# Fitting a minibinder to a DUF952 protein

The target is a DUF952 domain-containing protein from Leptolyngbyaceae, and the sequence used here may be just one domain of it.

Target: MGIDQLILHITTRDRAEIAQRTGVYRADSLDTEGFIHCSTQDQVIWVANQFYAGQRDLVLLCIDPQKVNSEIRYEAVEGVGTFPHIYGELNADAIVKILDFPPHADGTFLLPNNL

Its site offers aromatic side chains, including Trp46, Phe51, Tyr52 and Phe83, and the strand residues Val77 and Val80. Polar groups come from Glu33, His37, Gln50, Glu78 and His85.

The starting minibinder, 63 residues long: MTLEEAIEQSPPEVRELFEKYEGEGESGEVKAIFESQDYLQKSNEPDAKRLRAEHNAILFRFI

Computed backbone of the complex, before any changes:
Amino acid sequence: MGIDQLILHITTRDRAEIAQRTGVYRADSLDTEGFIHCSTQDQVIWVANQFYAGQRDLVLLCIDPQKVNSEIRYEAVEGVGTFPHIYGELNADAIVKILDFPPHADGTFLLPNNL
Amino acid sequence: MTLEEAIEQSPPEVRELFEKYEGEGESGEVKAIFESQDYLQKSNEPDAKRLRAEHNAILFRFI
């Protein structure tokens, strides 16, 4: 499970499309925190509901950590969890799936069946 | 809003969380903010909804 576990990133459809076209994904967090925020499957729904509730036109980038060129650190936020962080740009060929990630009518998210 | 400003505006119950983790530096402050989310969500305090949102934005930077 953990060896083959995908890491997940929530972003807008437009940003995902730019990444596919250019070969590189950047998040604004690279300029502020120095890394791209990611989640495991166990974390992503909590993250979505906590920080993205009601946001539309989102997609889920499903990332194979073994294909990522930039450094991945699994960093503990004590009392909260241990989160994957990508310290640098994300090469688009590490993205193995891009899934639509719309909220339900009440603004909440559920894990897509086609992960 | 800065973390210091968020702490100063917090109700006594939330400030107690910051005291609980005193001495742990920024890690303790983040834990206090995380634990405060449930309290602020259920609170009838003035500005609790706004304060929860501001605390949540700070928390997000670490996730």

The structures are predictions and every binding outcome is inferred from them, with nothing measured. Each mutant carries replacements in the binder and is compared with the working design, the best so far, from which it is made.

## Thr2 to Ser and Leu17 to Phe

Q: Neither Thr2, in a loop, nor Leu17, in helix 2, keeps contact with the target. What happens when they become Ser and Phe?

A: The mutant ranks better and becomes the working design. Neither new residue makes steady contact. Elsewhere, binder Ile63 gains target Val77, binder Lys31 loses its packing and salt bridge with target Glu78, and binder Asn56 stops packing against target Gln50. The effect may be indirect, and neither replacement can be credited alone.

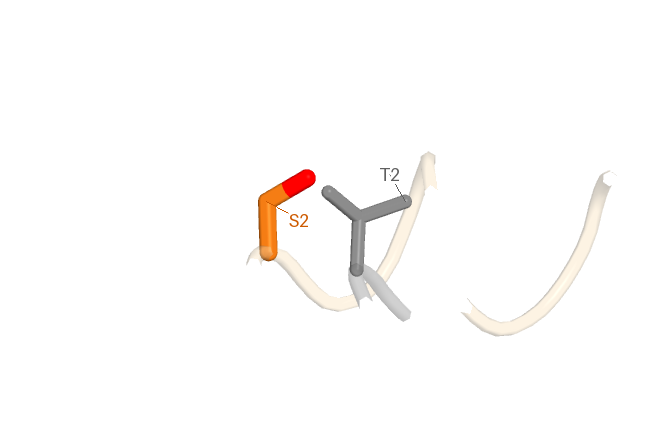
Thr2 to Ser, with the old side chain gray and the new orange; target residues, blue in close-ups, are too distant to appear here. The close-ups each come from a single predicted structure, whose polar contacts are dashed; the discussion ignores those that don't recur across predictions.

## Phe34 to Leu and Glu45 to Asp

Q: Phe34, in helix 3, rests against target Trp46 and Val80, while loop residue Glu45 has no lasting target contact. How do Leu and Asp compare?

A: The ranking is about level, and the working design stays. Leu34 only grazes target Val80, and Asp45 finds no steady partner. The contacts do not explain why the lost packing is tolerated.

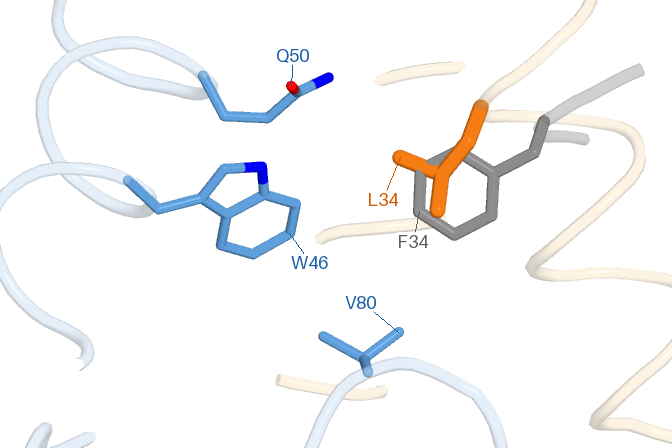
Phe34 to Leu, with target Trp46, Gln50 and Val80.

## Arg52 to Tyr

Q: Binder Arg52, in helix 4, makes no consistent contact with the target. Does Tyr make a difference?

A: This mutant outperforms the working design in silico by a wide margin and takes its place. The new tyrosine merely brushes target Gln50, so direct contacts explain little of the gain.

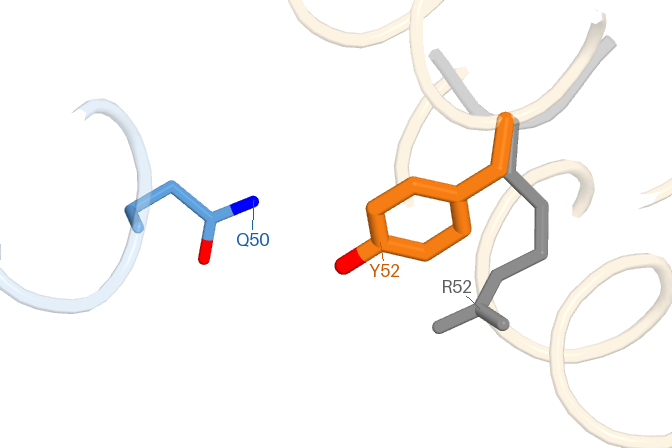
Arg52 to Tyr, beside target Gln50.

## Phe34 to Leu

Q: Binder Phe34 still lies against target Trp46 and Val80. What does Leu do as the sole replacement?

A: The modelled interface deteriorates, so Phe stays. Leu34 loses target Trp46 and scarcely reaches Val80, although binder Lys31 regains its salt bridge to target Glu78. Leucine probably covers this patch less well. The earlier level result involved both Asp45 and a different working design, so the cause of the difference is unclear.

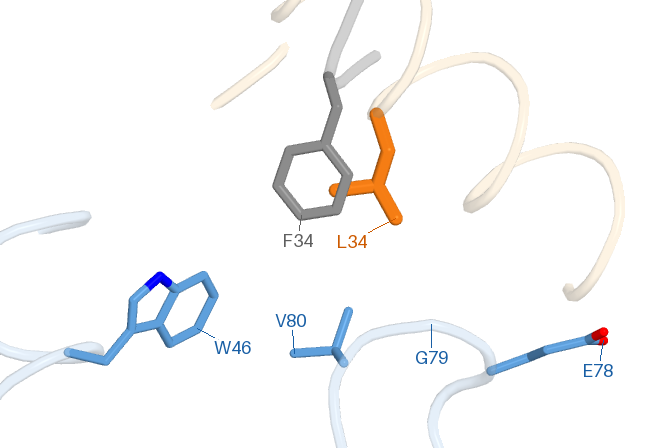
Phe34 to Leu, with target Trp46, Glu78, Gly79 and Val80.

## Val30 to Glu

Q: Val30, in helix 3, sits against target Val77. What follows from putting Glu there?

A: The mutant ranks far worse and is dropped. It cannot be placed reliably on the target, so its contacts are unknown. Plausibly, a carboxylate is costly against the target's nonpolar Val77 and near its acidic Glu78.

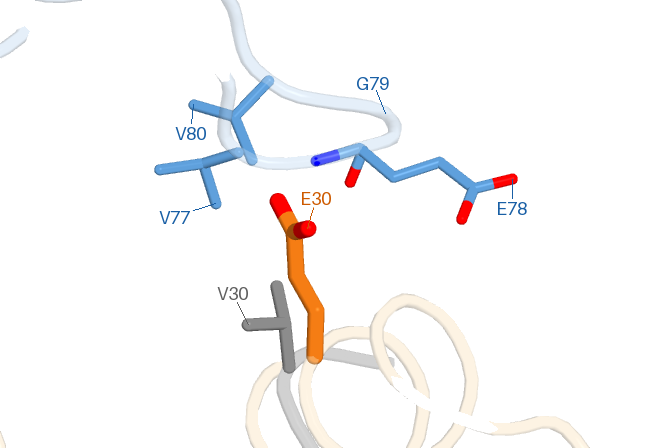
Val30 to Glu, laid onto the earlier design's pose, with target Val77, Glu78, Gly79 and Val80.

## Arg61 to His

Q: Arg61, in helix 4, lies against target Glu33. How does His fare?

A: It is predicted to diminish binding greatly, and Arg stays. His61 keeps the packing and adds a hydrogen bond to target Glu33, while binder Phe60 loses target Tyr52. Arginine's length and positive charge may suit this acidic neighbour better than a mostly neutral ring does.

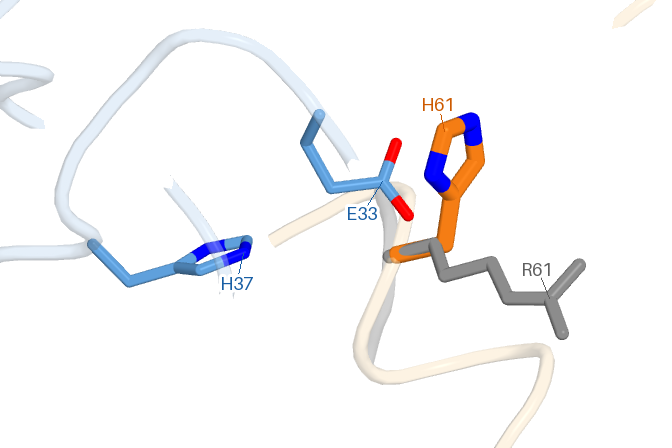
Arg61 to His, with target Glu33 and His37.

## Phe60 to Leu

Q: Phe60, in helix 4, contacts target His37, Phe51 and Tyr52. What is the effect of Leu?

A: The mutant underperforms in silico and is set aside. Of those target partners, Leu60 retains only Phe51, suggesting that the shorter, branched side chain cannot span the patch.

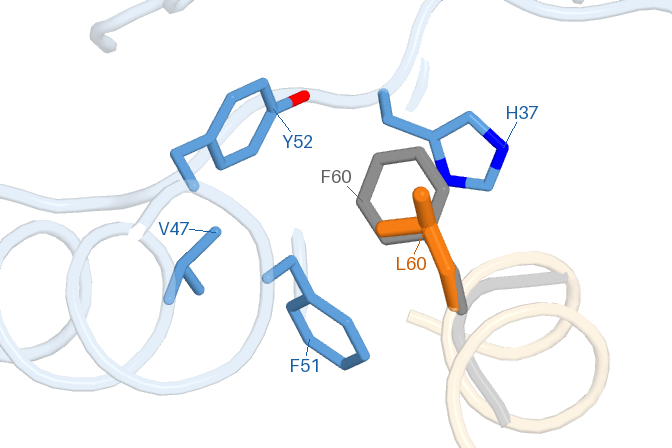
Phe60 to Leu, among target His37, Val47, Phe51 and Tyr52.

## Gln9 to Glu and Ser27 to Lys

Q: Gln9, in helix 1, has no steady target partner, while Ser27, in helix 3, touches and hydrogen-bonds to target Glu78. What do Glu and Lys bring?

A: Together they rank worse, and neither is kept. Glu9 stays out of steady contact, and Lys27 meets target Glu78 without the hydrogen bond. A well-placed hydroxyl may be worth more here than an opposite charge, though the pair does not isolate that effect.

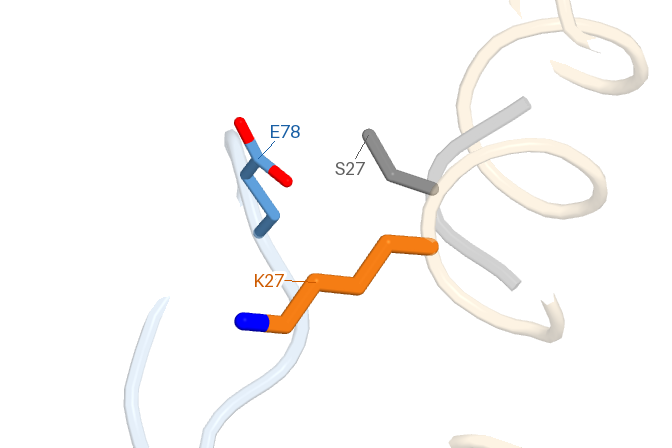
Ser27 to Lys, beside target Glu78.

## Ser27 to Lys and Phe34 to Leu

Q: Binder Ser27 hydrogen-bonds to target Glu78, and binder Phe34 covers target Trp46 and Val80. What if Lys and Leu arrive together?

A: Predicted binding diminishes, leaving the working design unchanged. Lys27 hardly reaches target Glu78, and Leu34 keeps only target Val80. Binder Tyr52 gains a hydrogen bond to target Gln50 and binder Ile63 picks up target Val80, but these gains apparently do not cover the losses.

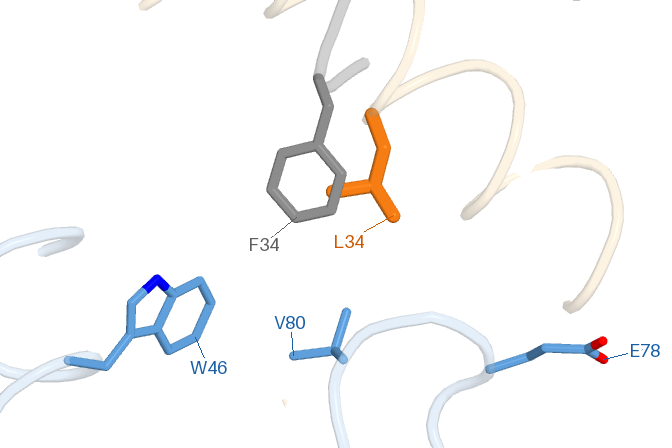
Phe34 to Leu, with target Trp46, Glu78 and Val80.

## Phe34 to Val

Q: How does Val do in place of binder Phe34, against target Trp46 and Val80?

A: The modelled interface deteriorates sharply, and the mutant is discarded. Val34 skims target Val80 and misses Trp46, although binder Tyr52 gains a hydrogen bond to target Gln50. Smaller than leucine and less suited to a helix, valine probably leaves more of the patch uncovered.

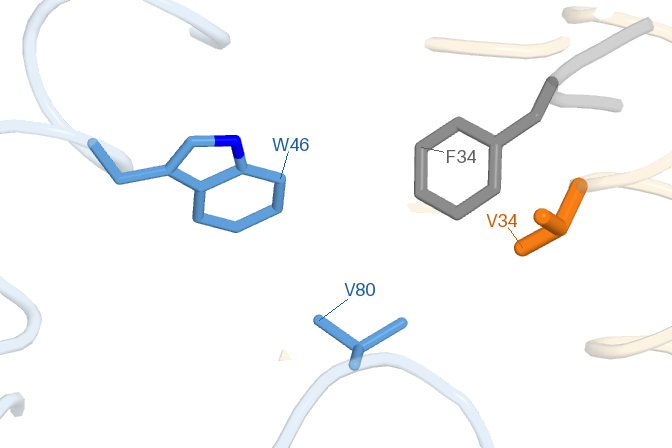
Phe34 to Val, with target Trp46 and Val80.

## Phe34 to His

Q: Binder Phe34 presents an aromatic ring to target Trp46 and Val80. What about the ring of His?

A: It ranks far worse, so Phe remains. His34 makes only glancing contact with target Glu78 and Val80. Taken with Leu and Val, this smaller, polar ring suggests that the position needs both size and nonpolar surface.

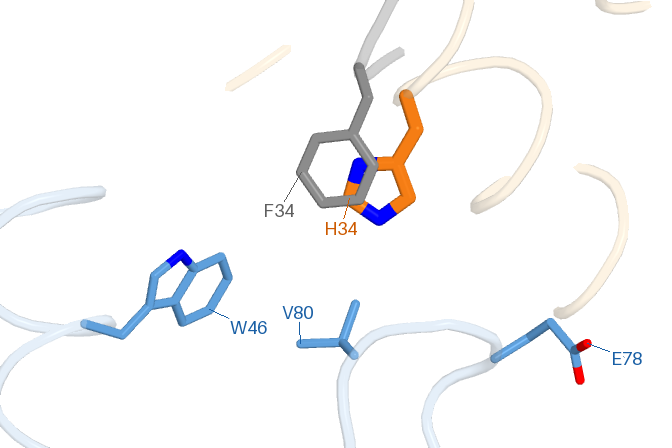
Phe34 to His, with target Trp46, Glu78 and Val80.

## Asn56 to Arg

Q: Asn56, in helix 4, hydrogen-bonds to the backbone and side chain of target Gln50 and leans on target Phe51. What changes with Arg?

A: The mutant underperforms heavily in silico and is not kept. Arg56 preserves the hydrogen bonds but loses target Phe51. Binder Phe34 and Ile63 both lose target Trp46, while binder Lys31 gains a salt bridge to target Glu78. The longer side chain may push the binder off its aromatic contacts.

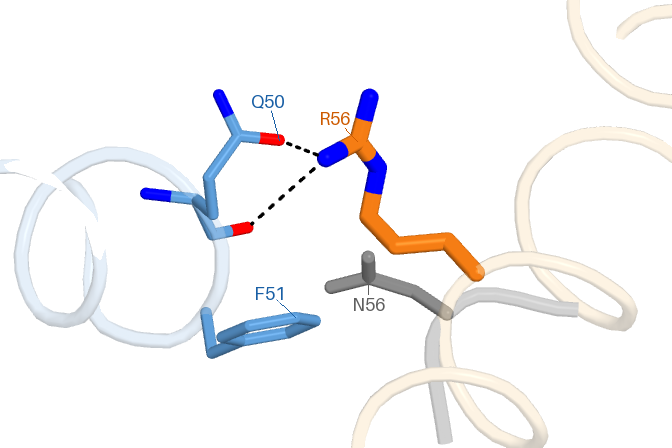
Asn56 to Arg, with target Gln50 and Phe51.

## Arg61 to Tyr

Q: Binder Arg61 rests on target Glu33. How does Tyr compare?

A: A large drop in binding is predicted, and Arg is retained. Tyr61 still touches target Glu33, but binder Ile63 loses target Trp46. Both His and Tyr give up a dependable positive charge and a flexible chain, and either loss could matter.

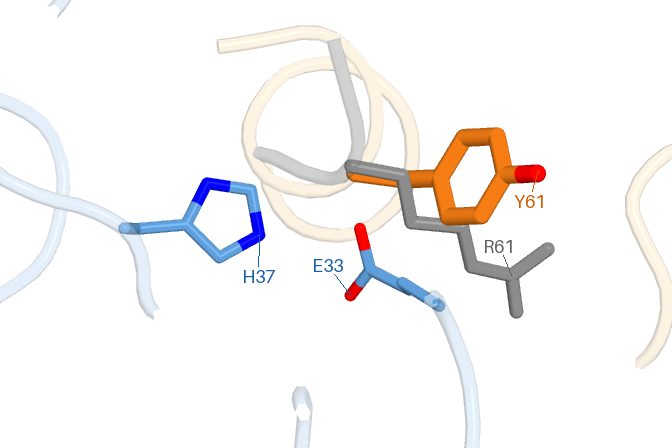
Arg61 to Tyr, with target Glu33 and His37.

## Gln37 to Met

Q: Binder Gln37, in helix 3, hydrogen-bonds to target Gln50. What is the result with Met?

A: The modelled interface improves, making this the working design. Met37 gives up the hydrogen bond and only lightly touches target Gln50, so the contacts do not explain the gain. Methionine's nonpolar character may help, and a hydrogen bond that competes with water is often worth little.

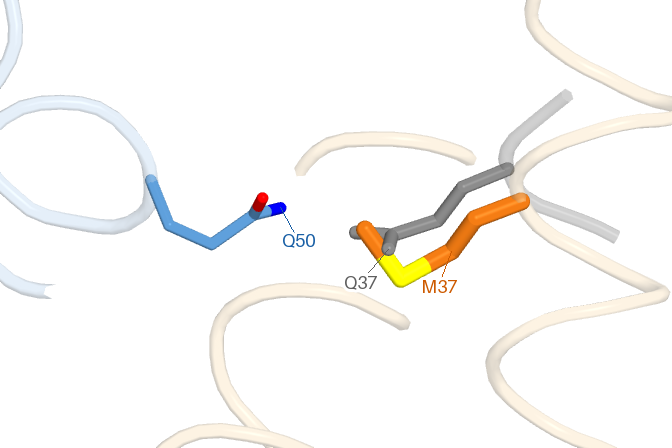
Gln37 to Met, beside target Gln50.

## Val30 to Leu

Q: Binder Val30 nestles against target Val77. What does the larger Leu do?

A: It ranks worse, and Val stays. Leu30 still meets target Val77, but binder Ile63 no longer does. The added bulk may crowd a shared patch, which, alongside the Glu result, points to a small nonpolar residue here.

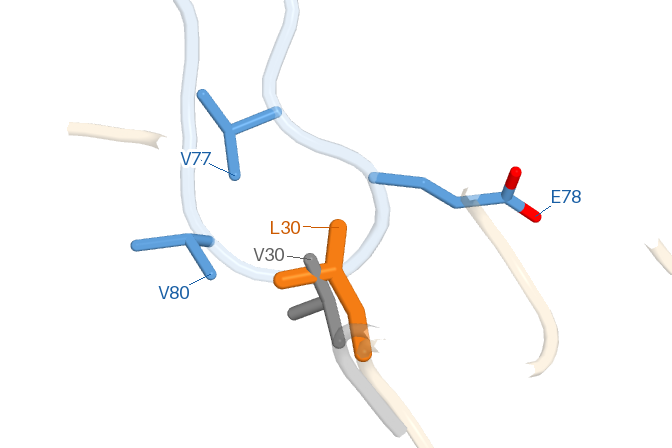
Val30 to Leu, with target Val77, Glu78 and Val80.

## Ile63 to Phe

Q: Ile63, at the binder's C-terminus, contacts target Trp46, Phe51, Val77 and Phe83, and its backbone hydrogen-bonds to target His85. How does Phe fit?

A: In silico the mutant underperforms, so Ile is kept. Phe63 holds all those contacts and adds target Val80, but binder Phe34 loses that same valine. The larger ring seems to compete with another binder residue for space.

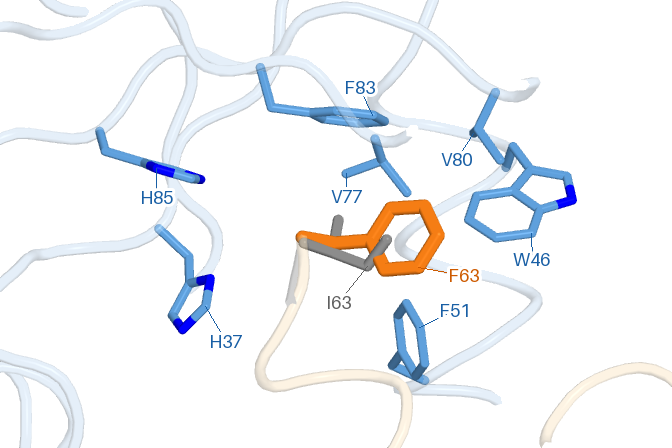
Ile63 to Phe, among target His37, Trp46, Phe51, Val77, Val80, Phe83 and His85.

## Phe60 to Met

Q: In the working design, Phe60 lies against target Phe51 and Tyr52. What happens with Met?

A: The ranking is essentially unchanged, and Phe stays. Met60 keeps both partners. Since Leu loses target Tyr52 and ranks worse, nonpolar reach probably matters more here than aromaticity.

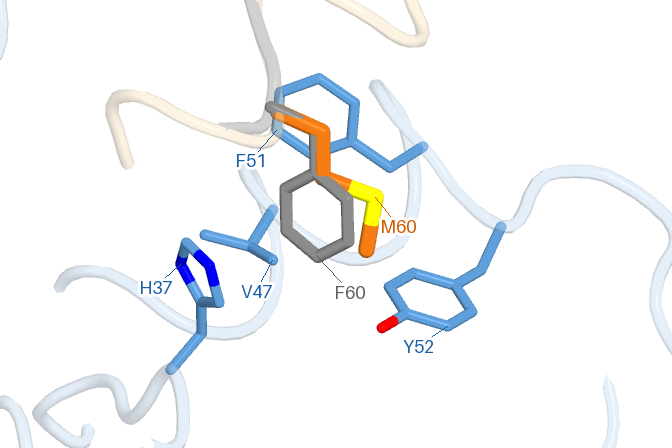
Phe60 to Met, among target His37, Val47, Phe51 and Tyr52.

## What this target wants from a binder

The best design carries Thr2 to Ser, Leu17 to Phe, Gln37 to Met and Arg52 to Tyr. It ranks far better than the start, and its interface is predicted with confidence.

Final design: MSLEEAIEQSPPEVREFFEKYEGEGESGEVKAIFESMDYLQKSNEPDAKRLYAEHNAILFRFI

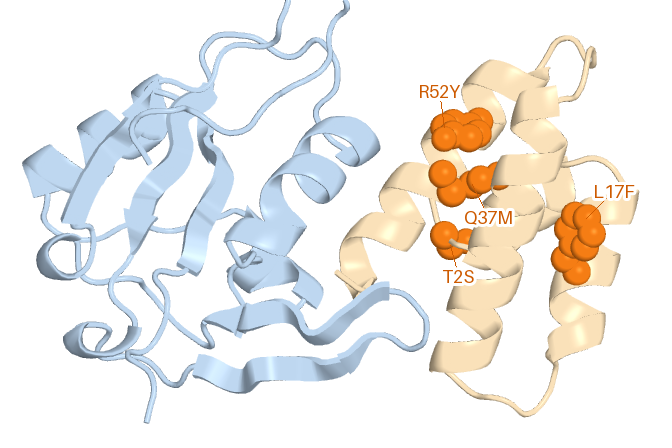
The final complex, with the target pale blue, the binder pale orange and the side chains that differ from the start as orange spheres.

The predictions favor a closely fitted, largely nonpolar face built from helices 3 and 4 and the C-terminus. They prefer a large nonpolar ring at binder position 34, over target Trp46 and Val80, and a small nonpolar residue at 30, against target Val77. At 60, Phe or Met reaches target Phe51 and Tyr52, with binder Leu59 also resting on Phe51. At 63, Ile is preferred to Phe among target Trp46, Phe51, Val77 and Phe83.

Among polar residues, the predictions favor keeping binder Ser27 at target Glu78, compact Asn56 at target Gln50, and long, positive Arg61 at target Glu33. The predicted gains come from outside this core, most clearly from binder Tyr52 and Met37 at the rim near target Gln50. The changes they disfavor are shrinking position 34, shortening the reach of 60, putting an acid at 30, enlarging 30, 56 or 63, and trading Arg61 for a ring. An added contact is no sure sign of a better modelled interface, especially when another binder residue loses its own.